The target is the type II secretion system protein GspE N-terminal domain-containing protein from Marispirochaeta, possibly a single domain of it.

Target sequence: MKKKRVPIGKFLVARGLLSVEEERAVAEEQKNLDEDDYEAFGRIAVRKGFITAEAVKEAMKERSRLEKNA

Starting antibody Fv, numbered sequentially along each chain: VH: EVQLQQSGPGLVKPSQTLSLTCAISGDSVSSNRIIWNWIRQSPSRGLEWLGRTISRSSWSNDYAVSVKSRITINPDTSKNQFSLQLNSVTPEDTAVYYCARSVTTLGPSSGGYGMEVWGQGTMVTVSS VL: QAVVTQPASVSGSPGQSITISCTGTSSDVAILLFVSWYQQHPGKAPKLIIYEVSKRPSGISYRFSGSKSGNTASLTISGLQAEDEANYYCSSMYPLISFGGGTKVTVL

Predicted structure:
């Protein structure tokens, strides 16, 4: 079932886990990737050192919980 | 019981730097996933968030666009406090200034991202 | 820049329920993702009464409830009492933290 979903980058910013400037930097890098080099937003953010993989994982779980309860 | 106690001068001359401190008891300024905020309030503009500092490895300080060029927020671990410096003040910076604590910890027992603890407020007048 | 807007005032009689709206100035879904509400009596610091749209901190009366629908979050005060007379602010956490203009609640 497809539902409206808050993009993970905006979720991370709204939660205070990523700054607006960091979110922009990750989104810009993702936009510029070749199709063969695609990389998910969270993985780019972790690779750039802005957030830990653990924090991304927990944020994704919280986002999923909020979608169910909404 | 976390408490925030503010201090700093109530009168500052135009073009000078406004400096305030917020002393923390019942928590550490370096506590993981805690956000330390500054907010101000004036009759004409209501509540205005100014910026924050976050005690975690992935942070950067975030500042409101309106003050970003003039503001600095710094933690001081040795005194367990955090400070606000606002440069080049004008009478438009006259306000009551508040510090506040919020939590970014995820999970069912977190306090959420609301500002749950506030300092008592410091009235700052910018006048000749 | 206003991210959310609120009515300037709301009034009600003791025992009634009142509702204060907090409307996003754009349709970005992240604006109302984590809405908080603050109560402020004159001369005092704001007090958090609702976070994450609908959750009450410990010690906050069940008479305060929060919700959202579409592009509007709402604070409802049931069983209105004289002590509820105060200013009420909503806040958005996206893109940066911001407050609505505040709503003065008058108890008639």
């Amino acid at each position: 079932m497809k539902k409206k979903r808050v993009p993970i980058g905006k979720f991370l910013v709204a939660r205070g886990l990523l700054s607006v400037e960091e979110e922009r930097a990750v989104a810009e890098e993702q936009k510029n990737l070749d199709e063969d080099d695609y990389e998910a937003f969270g993985r780019i953010a972790v690779r750039k050192g802005f957030i830990t993989a653990e924090a991304v994982k927990e944020a994704m779980k919280e986002r999923s919980r909020l979608e169910k309860n909404a | 019981e976390v408490q925030l106690q503010q201090s700093g001068p109530g009168l500052v001359k135009p073009s000078q730097t406004l400096s305030l401190t917020c002393a923390i008891s019942g928590d550490s300024v370096s506590s993981n996933r805690i956000i330390w905020n500054w907010i101000r309030q004036s009759p004409s503009r209501g509540l205005e968030w100014l910026g924050r500092t976050i005690s975690r490895s992935s942070w950067s300080n975030d500042y409101a666009v309106s003050v970003k060029s003039r503001i600095t927020i710094n933690p001081d671990t040795s005194k367990n406090q955090f400070s606000l410096q606002l440069n080049s003040v004008t009478p438009e910076d006259t306000a009551v200034y508040y510090c506040a604590r919020s939590v970014t910890t995820l999970g069912p027992s977190s306090g959420g991202y609301g500002m749950e603890v506030w300092g008592q407020g410091t009235m700052v007048t910018v006048s000749s | 820049q206003a991210v959310v807007t609120q009515p300037a005032s709301v009034s009600g009689s003791p025992g009634q329920s009142i509702t204060i709206s907090c409307t996003g100035t754009s349709s970005d879904v992240a604006i109302l993702l984590f809405v908080s509400w603050y109560q402020q009596h004159p001369g005092k610091a704001p007090k958090l009464i609702i976070y994450e749209v609908s959750k009450r901190p410990s010690g906050i009366s069940y008479r305060f409830s929060g919700s959202k629908s579409g592009n509007t979050a709402s604070l409802t005060i049931s069983g209105l009492q004289a002590e509820d007379e105060a200013n009420y602010y909503c806040s958005s956490m996206y893109p940066l933290i911001s407050f609505g203009g505040g709503t003065k609640v008058t108890v008639l």

All structures and binding effects here are computed, and experiments would be needed to confirm them.

The first mutant is heavy Ser58Tyr, in CDR-H2, where the serine has no steady contact with the target. Predicted binding is, tentatively, unchanged. The tyrosine hydrogen-bonds to target Glu22 and rests against target Phe50, yet these additions bring no net benefit. The starting design remains the template, the best design so far on which each mutant is built.

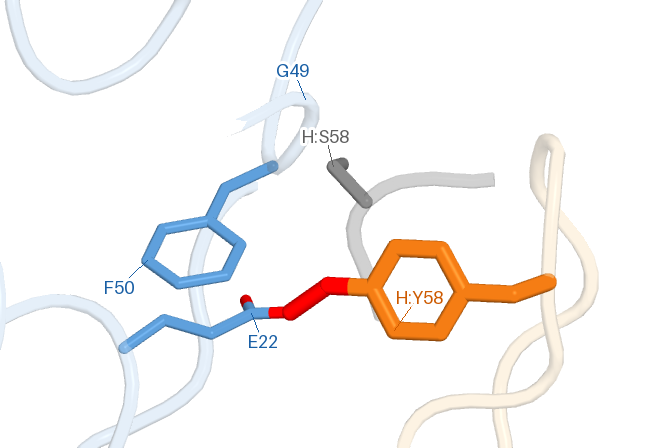
Heavy Ser58Tyr near target Glu22 and Phe50, with the old binder laid onto the new pose, the old side chain in gray, the new one in orange and target residues in blue. Dashes in these pictures mark polar contacts in a single prediction; some don't hold up in repeat predictions, and the text doesn't count them.

Heavy Arg52Thr, also in CDR-H2, replaces an arginine that only grazes target Gly16 and Leu18. The calculation suggests unchanged binding. Threonine makes no steady contact, and in this pose the arginine probably contributes too little to be missed. The template stays.

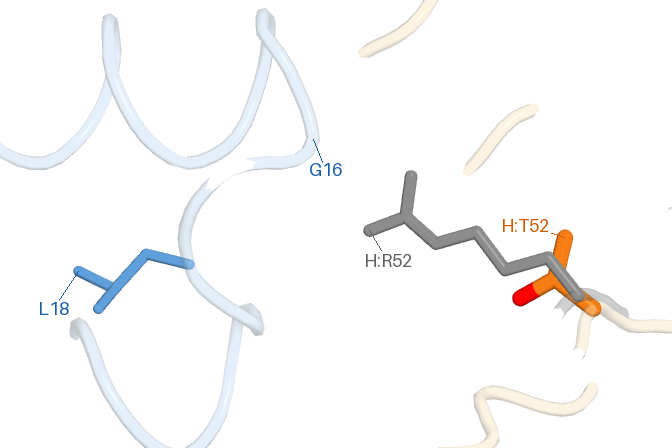
Heavy Arg52Thr with target Gly16 and Leu18.

Light Leu32Ile changes a CDR-L1 residue that has no lasting contact with the target. The predicted association is favored over that of the template, and this mutant takes its place. Isoleucine makes no steady contact either, but the pose shifts. Heavy Arg52 now hydrogen-bonds to the backbone of target Val13, while heavy Ile54 and Arg56 settle against target Gly16 and Leu17. In exchange, light Asp28 loses its salt bridge to target Lys10, and light Val29 and Ala30 leave target Val6 and Lys10, respectively. The branch near isoleucine's backbone may reshape the loop so that CDR-H2 can engage.

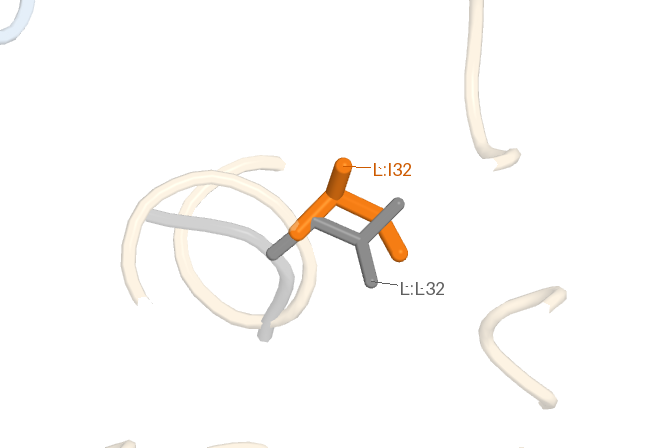
Light Leu32Ile, with the old binder laid onto the new pose and no target residue close enough to be drawn.

Next door, light Leu33Val shortens a side chain that brushes target Val6, Leu66, Glu67 and Ala70. In the model, this variant performs on par with the template and is not kept. Valine packs against target Leu66. Light Met93 and Pro95 gain contact with target Ala14, and light Tyr94 with target Pro7, while heavy Leu106 leaves target Ala59. These small changes seem to balance out.

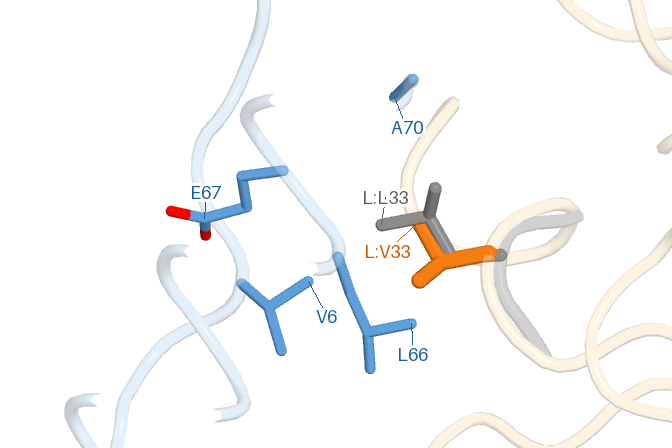
Light Leu33Val with target Val6, Leu66, Glu67 and Ala70.

Light Met93Arg, in CDR-L3, replaces a methionine in marginal contact with target Ala14. The result is predicted to be a far poorer binder and is set aside. Arginine packs on target Ala14 and hydrogen-bonds to its backbone, and the bridge from light Asp28 to target Lys10 returns. However, heavy Arg52, Ile54 and Asp62 lose contacts with target Val13, Gly16 and Val20, respectively. A long, positive side chain near target Arg15 may be hard to accommodate without loosening the heavy chain.

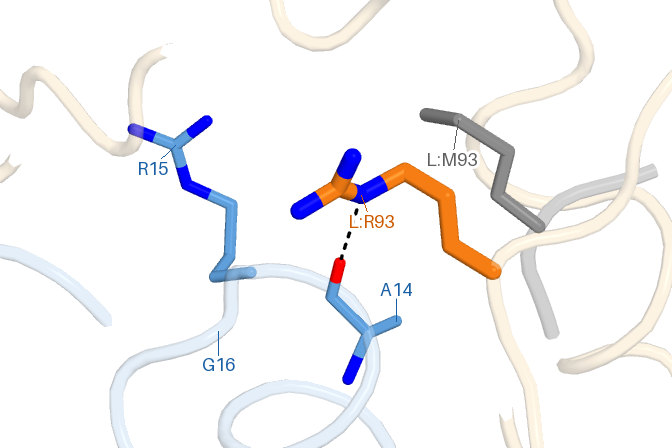
Light Met93Arg with target Ala14, Arg15 and Gly16.

Light Ala30Tyr puts an aromatic ring in CDR-L1, where alanine rests on target Val6. The binder is expected to bind just as tightly, so the template stands. Tyrosine keeps that contact and extends to target Pro7. Light Asp28 gains a salt bridge to target Lys4, while light Tyr94 leaves target Lys10. There is apparently room for the ring but little reward for it.

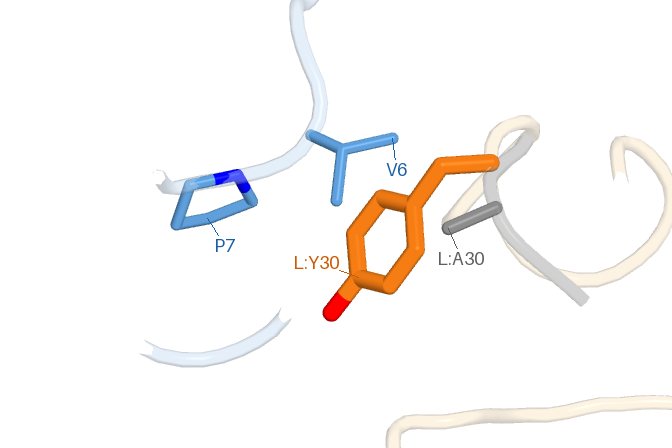
Light Ala30Tyr with target Val6 and Pro7.

Heavy Tyr113His alters a CDR-H3 residue that lies against target Arg15 and hydrogen-bonds to target Glu62. Computed binding appears unchanged, and the mutation is not adopted. Histidine still packs on target Arg15 and now directs its hydrogen bond there. One polar ring seems able to stand in for the other.

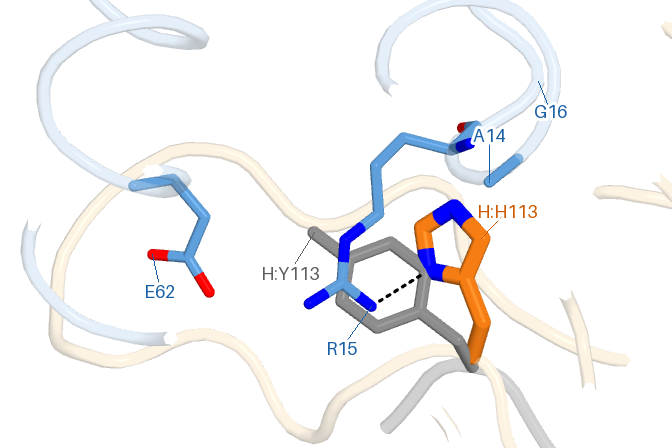
Heavy Tyr113His with target Arg15 and Glu62.

Light Ala30Ile returns to the alanine that sits on target Val6. Modelling suggests much poorer binding, and the template is retained. Isoleucine contacts target Ala14 instead. The bridge from light Asp28 to target Lys10 reappears, but heavy Arg52 and light Pro95 let go of target Val13, and heavy Ile54 of target Gly16. Since tyrosine fits, size alone cannot be the cause. Branching next to the backbone may be what disturbs this loop.

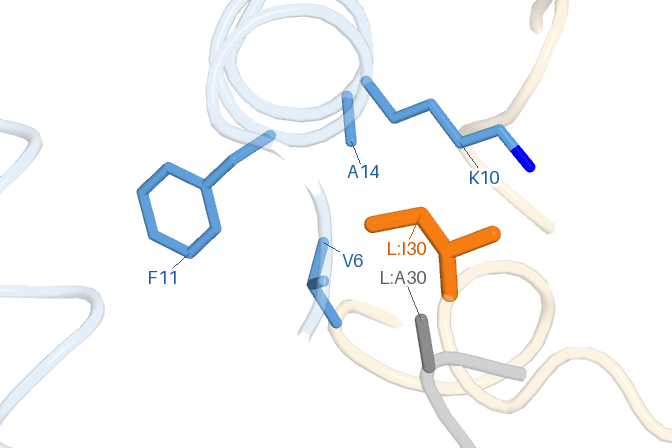
Light Ala30Ile with target Val6, Lys10, Phe11 and Ala14.

Heavy Arg52Val replaces an arginine that, in the current template, hydrogen-bonds to the backbone of target Val13 and Leu18. The predicted association is strongly disfavored relative to the template, which stays. Valine holds no steady contact and the pose shifts: heavy Ile54 and Asp62 leave target Gly16 and Val20, and light Asp28 and Ala30 return to target Lys10. Compare the harmless threonine substitution, made before these hydrogen bonds existed. The value of a residue evidently depends on the pose, and the arginine now seems to be an anchor.

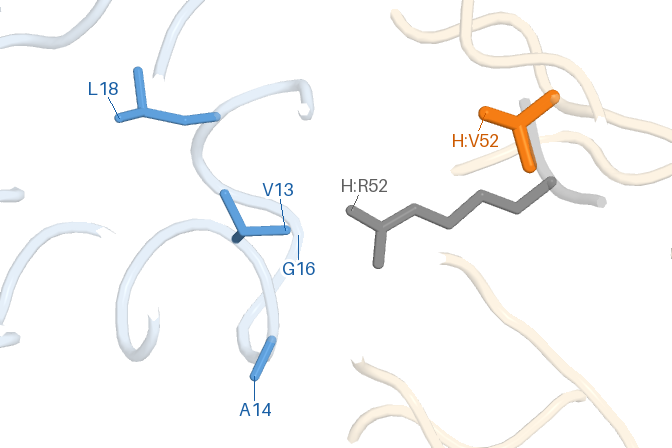
Heavy Arg52Val with target Val13, Ala14, Gly16 and Leu18.

Heavy Ile35Asp brings a charge into CDR-H1, where isoleucine just reaches target Arg15 and Gly16. This variant performs worse than the template in the prediction and is dropped. Aspartate forms no steady contact, even with target Arg15 nearby. The pose moves, giving heavy Thr105 a backbone hydrogen bond to target Arg15 but costing heavy Arg52, Ile54 and Asp62 their links to target Val13, Gly16 and Val20. The isoleucine may provide hydrophobic support for the surrounding loops that a carboxylate cannot.

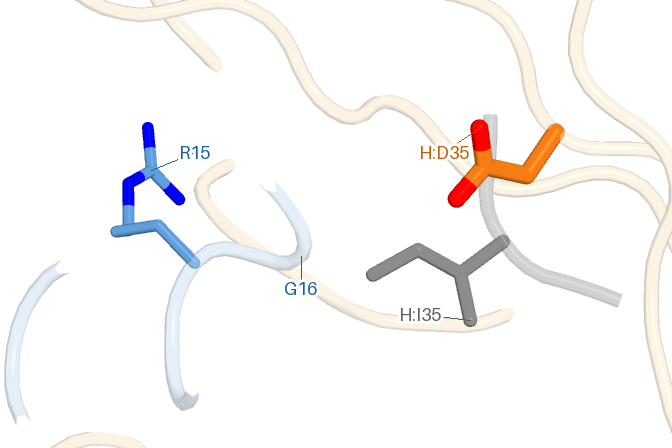
Heavy Ile35Asp with target Arg15 and Gly16.

Light Met93Asp revisits the methionine that skims target Ala14. The mutant is predicted to be a better binder and becomes the template. Aspartate hardly touches target Ala14 either, and the one added contact is between light Leu96 and target Val13. Read this alongside the arginine mutant: a short, negative side chain may suit the surroundings of target Lys10 and Arg15 better than a long, positive one. No salt bridge from the aspartate appears, so this remains an inference.

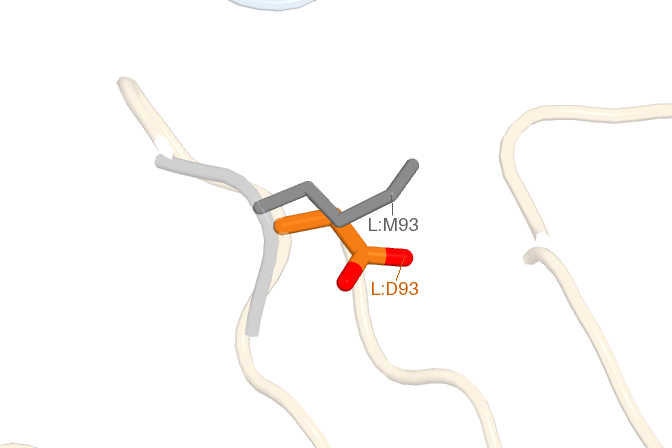
Light Met93Asp, with no target residue close enough to be drawn.

Heavy Thr104Val swaps a hydroxyl for a methyl in CDR-H3, where threonine lies against target Arg15 and Gly16. With this mutation, the binder is expected to bind about as tightly, and the template is unchanged. Valine retains only the contact with target Arg15. The two side chains have nearly the same shape, which probably matters more here than the hydroxyl.

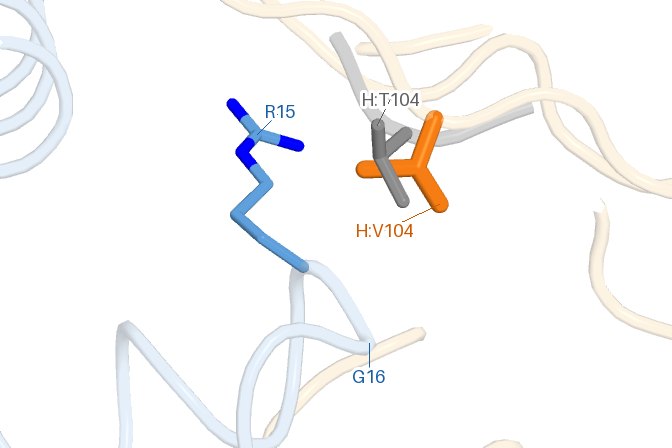
Heavy Thr104Val with target Arg15 and Gly16.

Heavy Arg52Met puts a long, uncharged side chain in place of the arginine bonded to the backbone of target Val13 and Leu18. Predicted binding is sharply reduced, and the mutant is discarded. The model cannot place the complex with confidence, so no new contacts can be described. Methionine has much of arginine's reach but cannot donate side-chain hydrogen bonds. Together with the valine result, this suggests that the present pose relies on the guanidinium group.

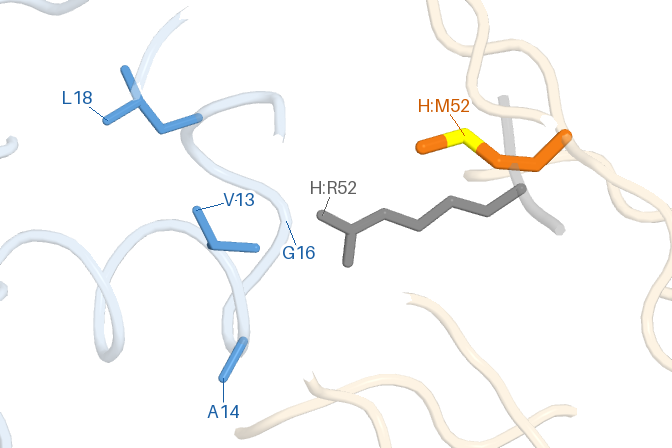
Heavy Arg52Met with target Val13, Ala14, Gly16 and Leu18.

Light Ala30Gly removes the methyl group that touches target Val6. The calculation points to unchanged binding, and alanine is kept. Glycine only grazes target Val6. Light Asp28 regains its salt bridge to target Lys10, while light Glu52 loses its own to target Arg15. The methyl seems dispensable, and the tolerance for glycine fits the idea that isoleucine's trouble is its shape.

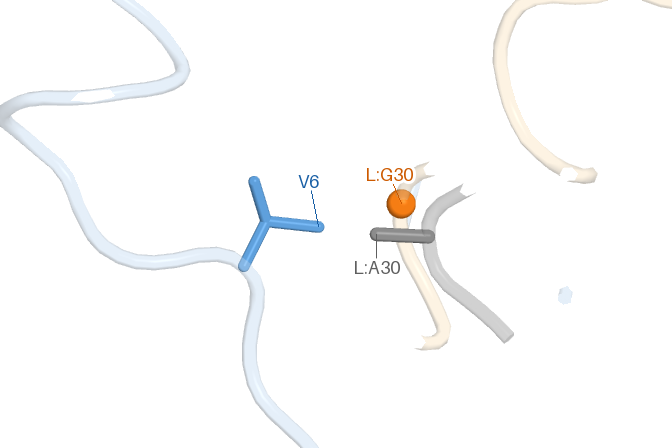
Light Ala30Gly with target Val6.

Light Leu33Trp enlarges a residue that now rests on target Ala70. The computed association is disfavored relative to the template, so the mutation goes no further. Tryptophan keeps that contact and adds target Val6 and Glu67. The contacts do not explain the decline, though the bulky double ring may fit awkwardly.

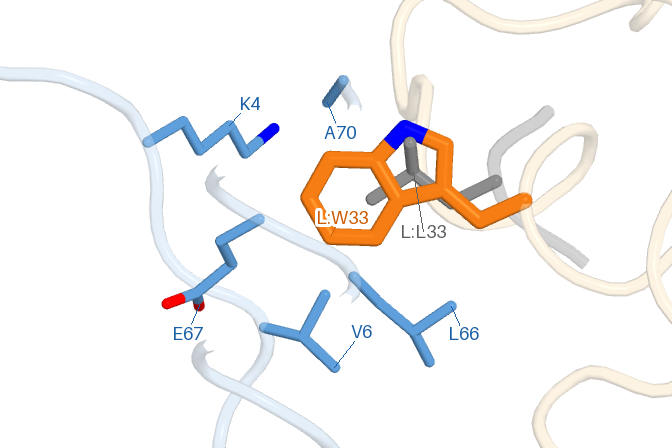
Light Leu33Trp with target Val6, Glu67 and Ala70.

Light Leu33Tyr tries a single ring in place of the same leucine on target Ala70. This variant is modelled to perform on par with the template, which again stands. Tyrosine touches the same target residues as tryptophan: Val6, Glu67 and Ala70. The site thus accepts valine, leucine and tyrosine, and tryptophan may simply exceed the available space.

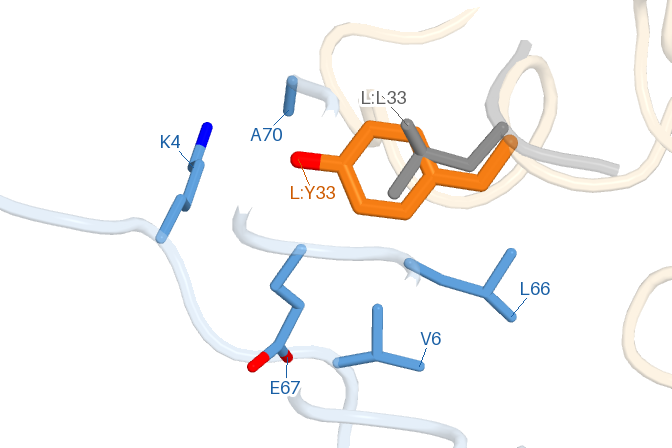
Light Leu33Tyr with target Val6, Glu67 and Ala70.

Light Ile97Pro changes a CDR-L3 residue with no steady hold on the target. The prediction is a better binder, which becomes the template. Proline makes no steady contact itself, but light Val29, Leu33 and Phe34 gain packing on target Lys4, Leu66 and Ala14, respectively, while heavy Leu106 leaves target Ala59. Proline restricts the backbone and may hold CDR-L3 in a shape that seats the light chain better.

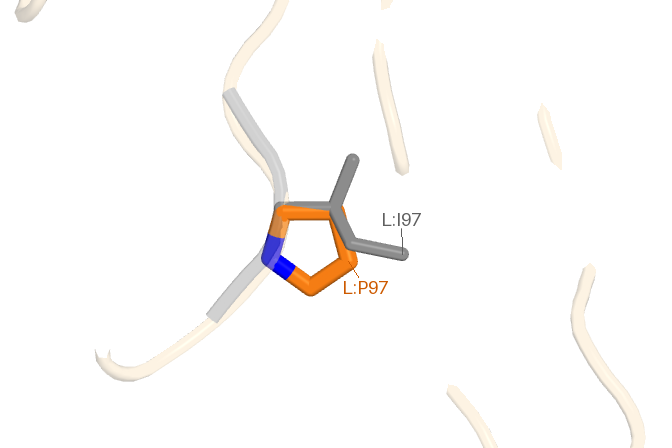
Light Ile97Pro, with no target residue close enough to be drawn.

The best design overall is light Leu32Ile/Met93Asp/Ile97Pro. It is predicted to bind far better than the starting design, and its interface is modelled with confidence.

Final sequence: VH: EVQLQQSGPGLVKPSQTLSLTCAISGDSVSSNRIIWNWIRQSPSRGLEWLGRTISRSSWSNDYAVSVKSRITINPDTSKNQFSLQLNSVTPEDTAVYYCARSVTTLGPSSGGYGMEVWGQGTMVTVSS VL: QAVVTQPASVSGSPGQSITISCTGTSSDVAIILFVSWYQQHPGKAPKLIIYEVSKRPSGISYRFSGSKSGNTASLTISGLQAEDEANYYCSSDYPLPSFGGGTKVTVL

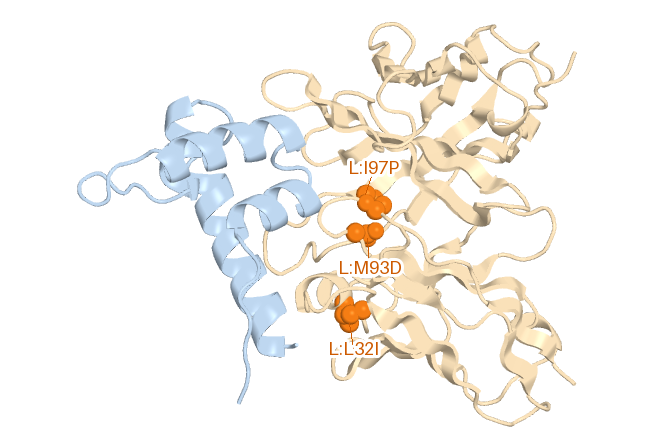
The whole final complex, with the target in pale blue, the binder in pale orange and the side chains that differ from the start as orange spheres.

The predictions favor a binder that grips the target from Val13 to Glu22, at the end of a helix and along the loop that follows. The target backbone here wants hydrogen-bond partners: arginine at heavy 52 for Val13 and Leu18, arginine at heavy 56 for Leu17, and aspartate at heavy 62 for Val20. Of these three, only heavy Arg52 is tested by mutation. Opposite charges complete the grip, with heavy Arg56, heavy Lys68 and light Glu52 pairing with target Glu22, Glu21 and Arg15, respectively.

Hydrophobic side chains supply much of the rest. Light Phe34 covers target Val6, Phe11, Ala14 and Leu66, and light Tyr94 lies on target Val6 and Lys10. Light Pro95 and Leu96 meet target Val13, while heavy Ile54 and Leu106 rest on target Gly16 and Leu17. Behind these contacts, the predictions favor isoleucine at light 32, aspartate at light 93 and proline at light 97, all of which seem to act indirectly.

The choices to avoid, by the same predictions, are valine or methionine at heavy 52 in this pose, aspartate at heavy 35, arginine at light 93, isoleucine at light 30 and tryptophan at light 33. Extra aromatic contacts at the margins bring no computed gain, and a salt bridge to target Lys10 does not appear to compensate for losing the heavy chain's hold on the target backbone.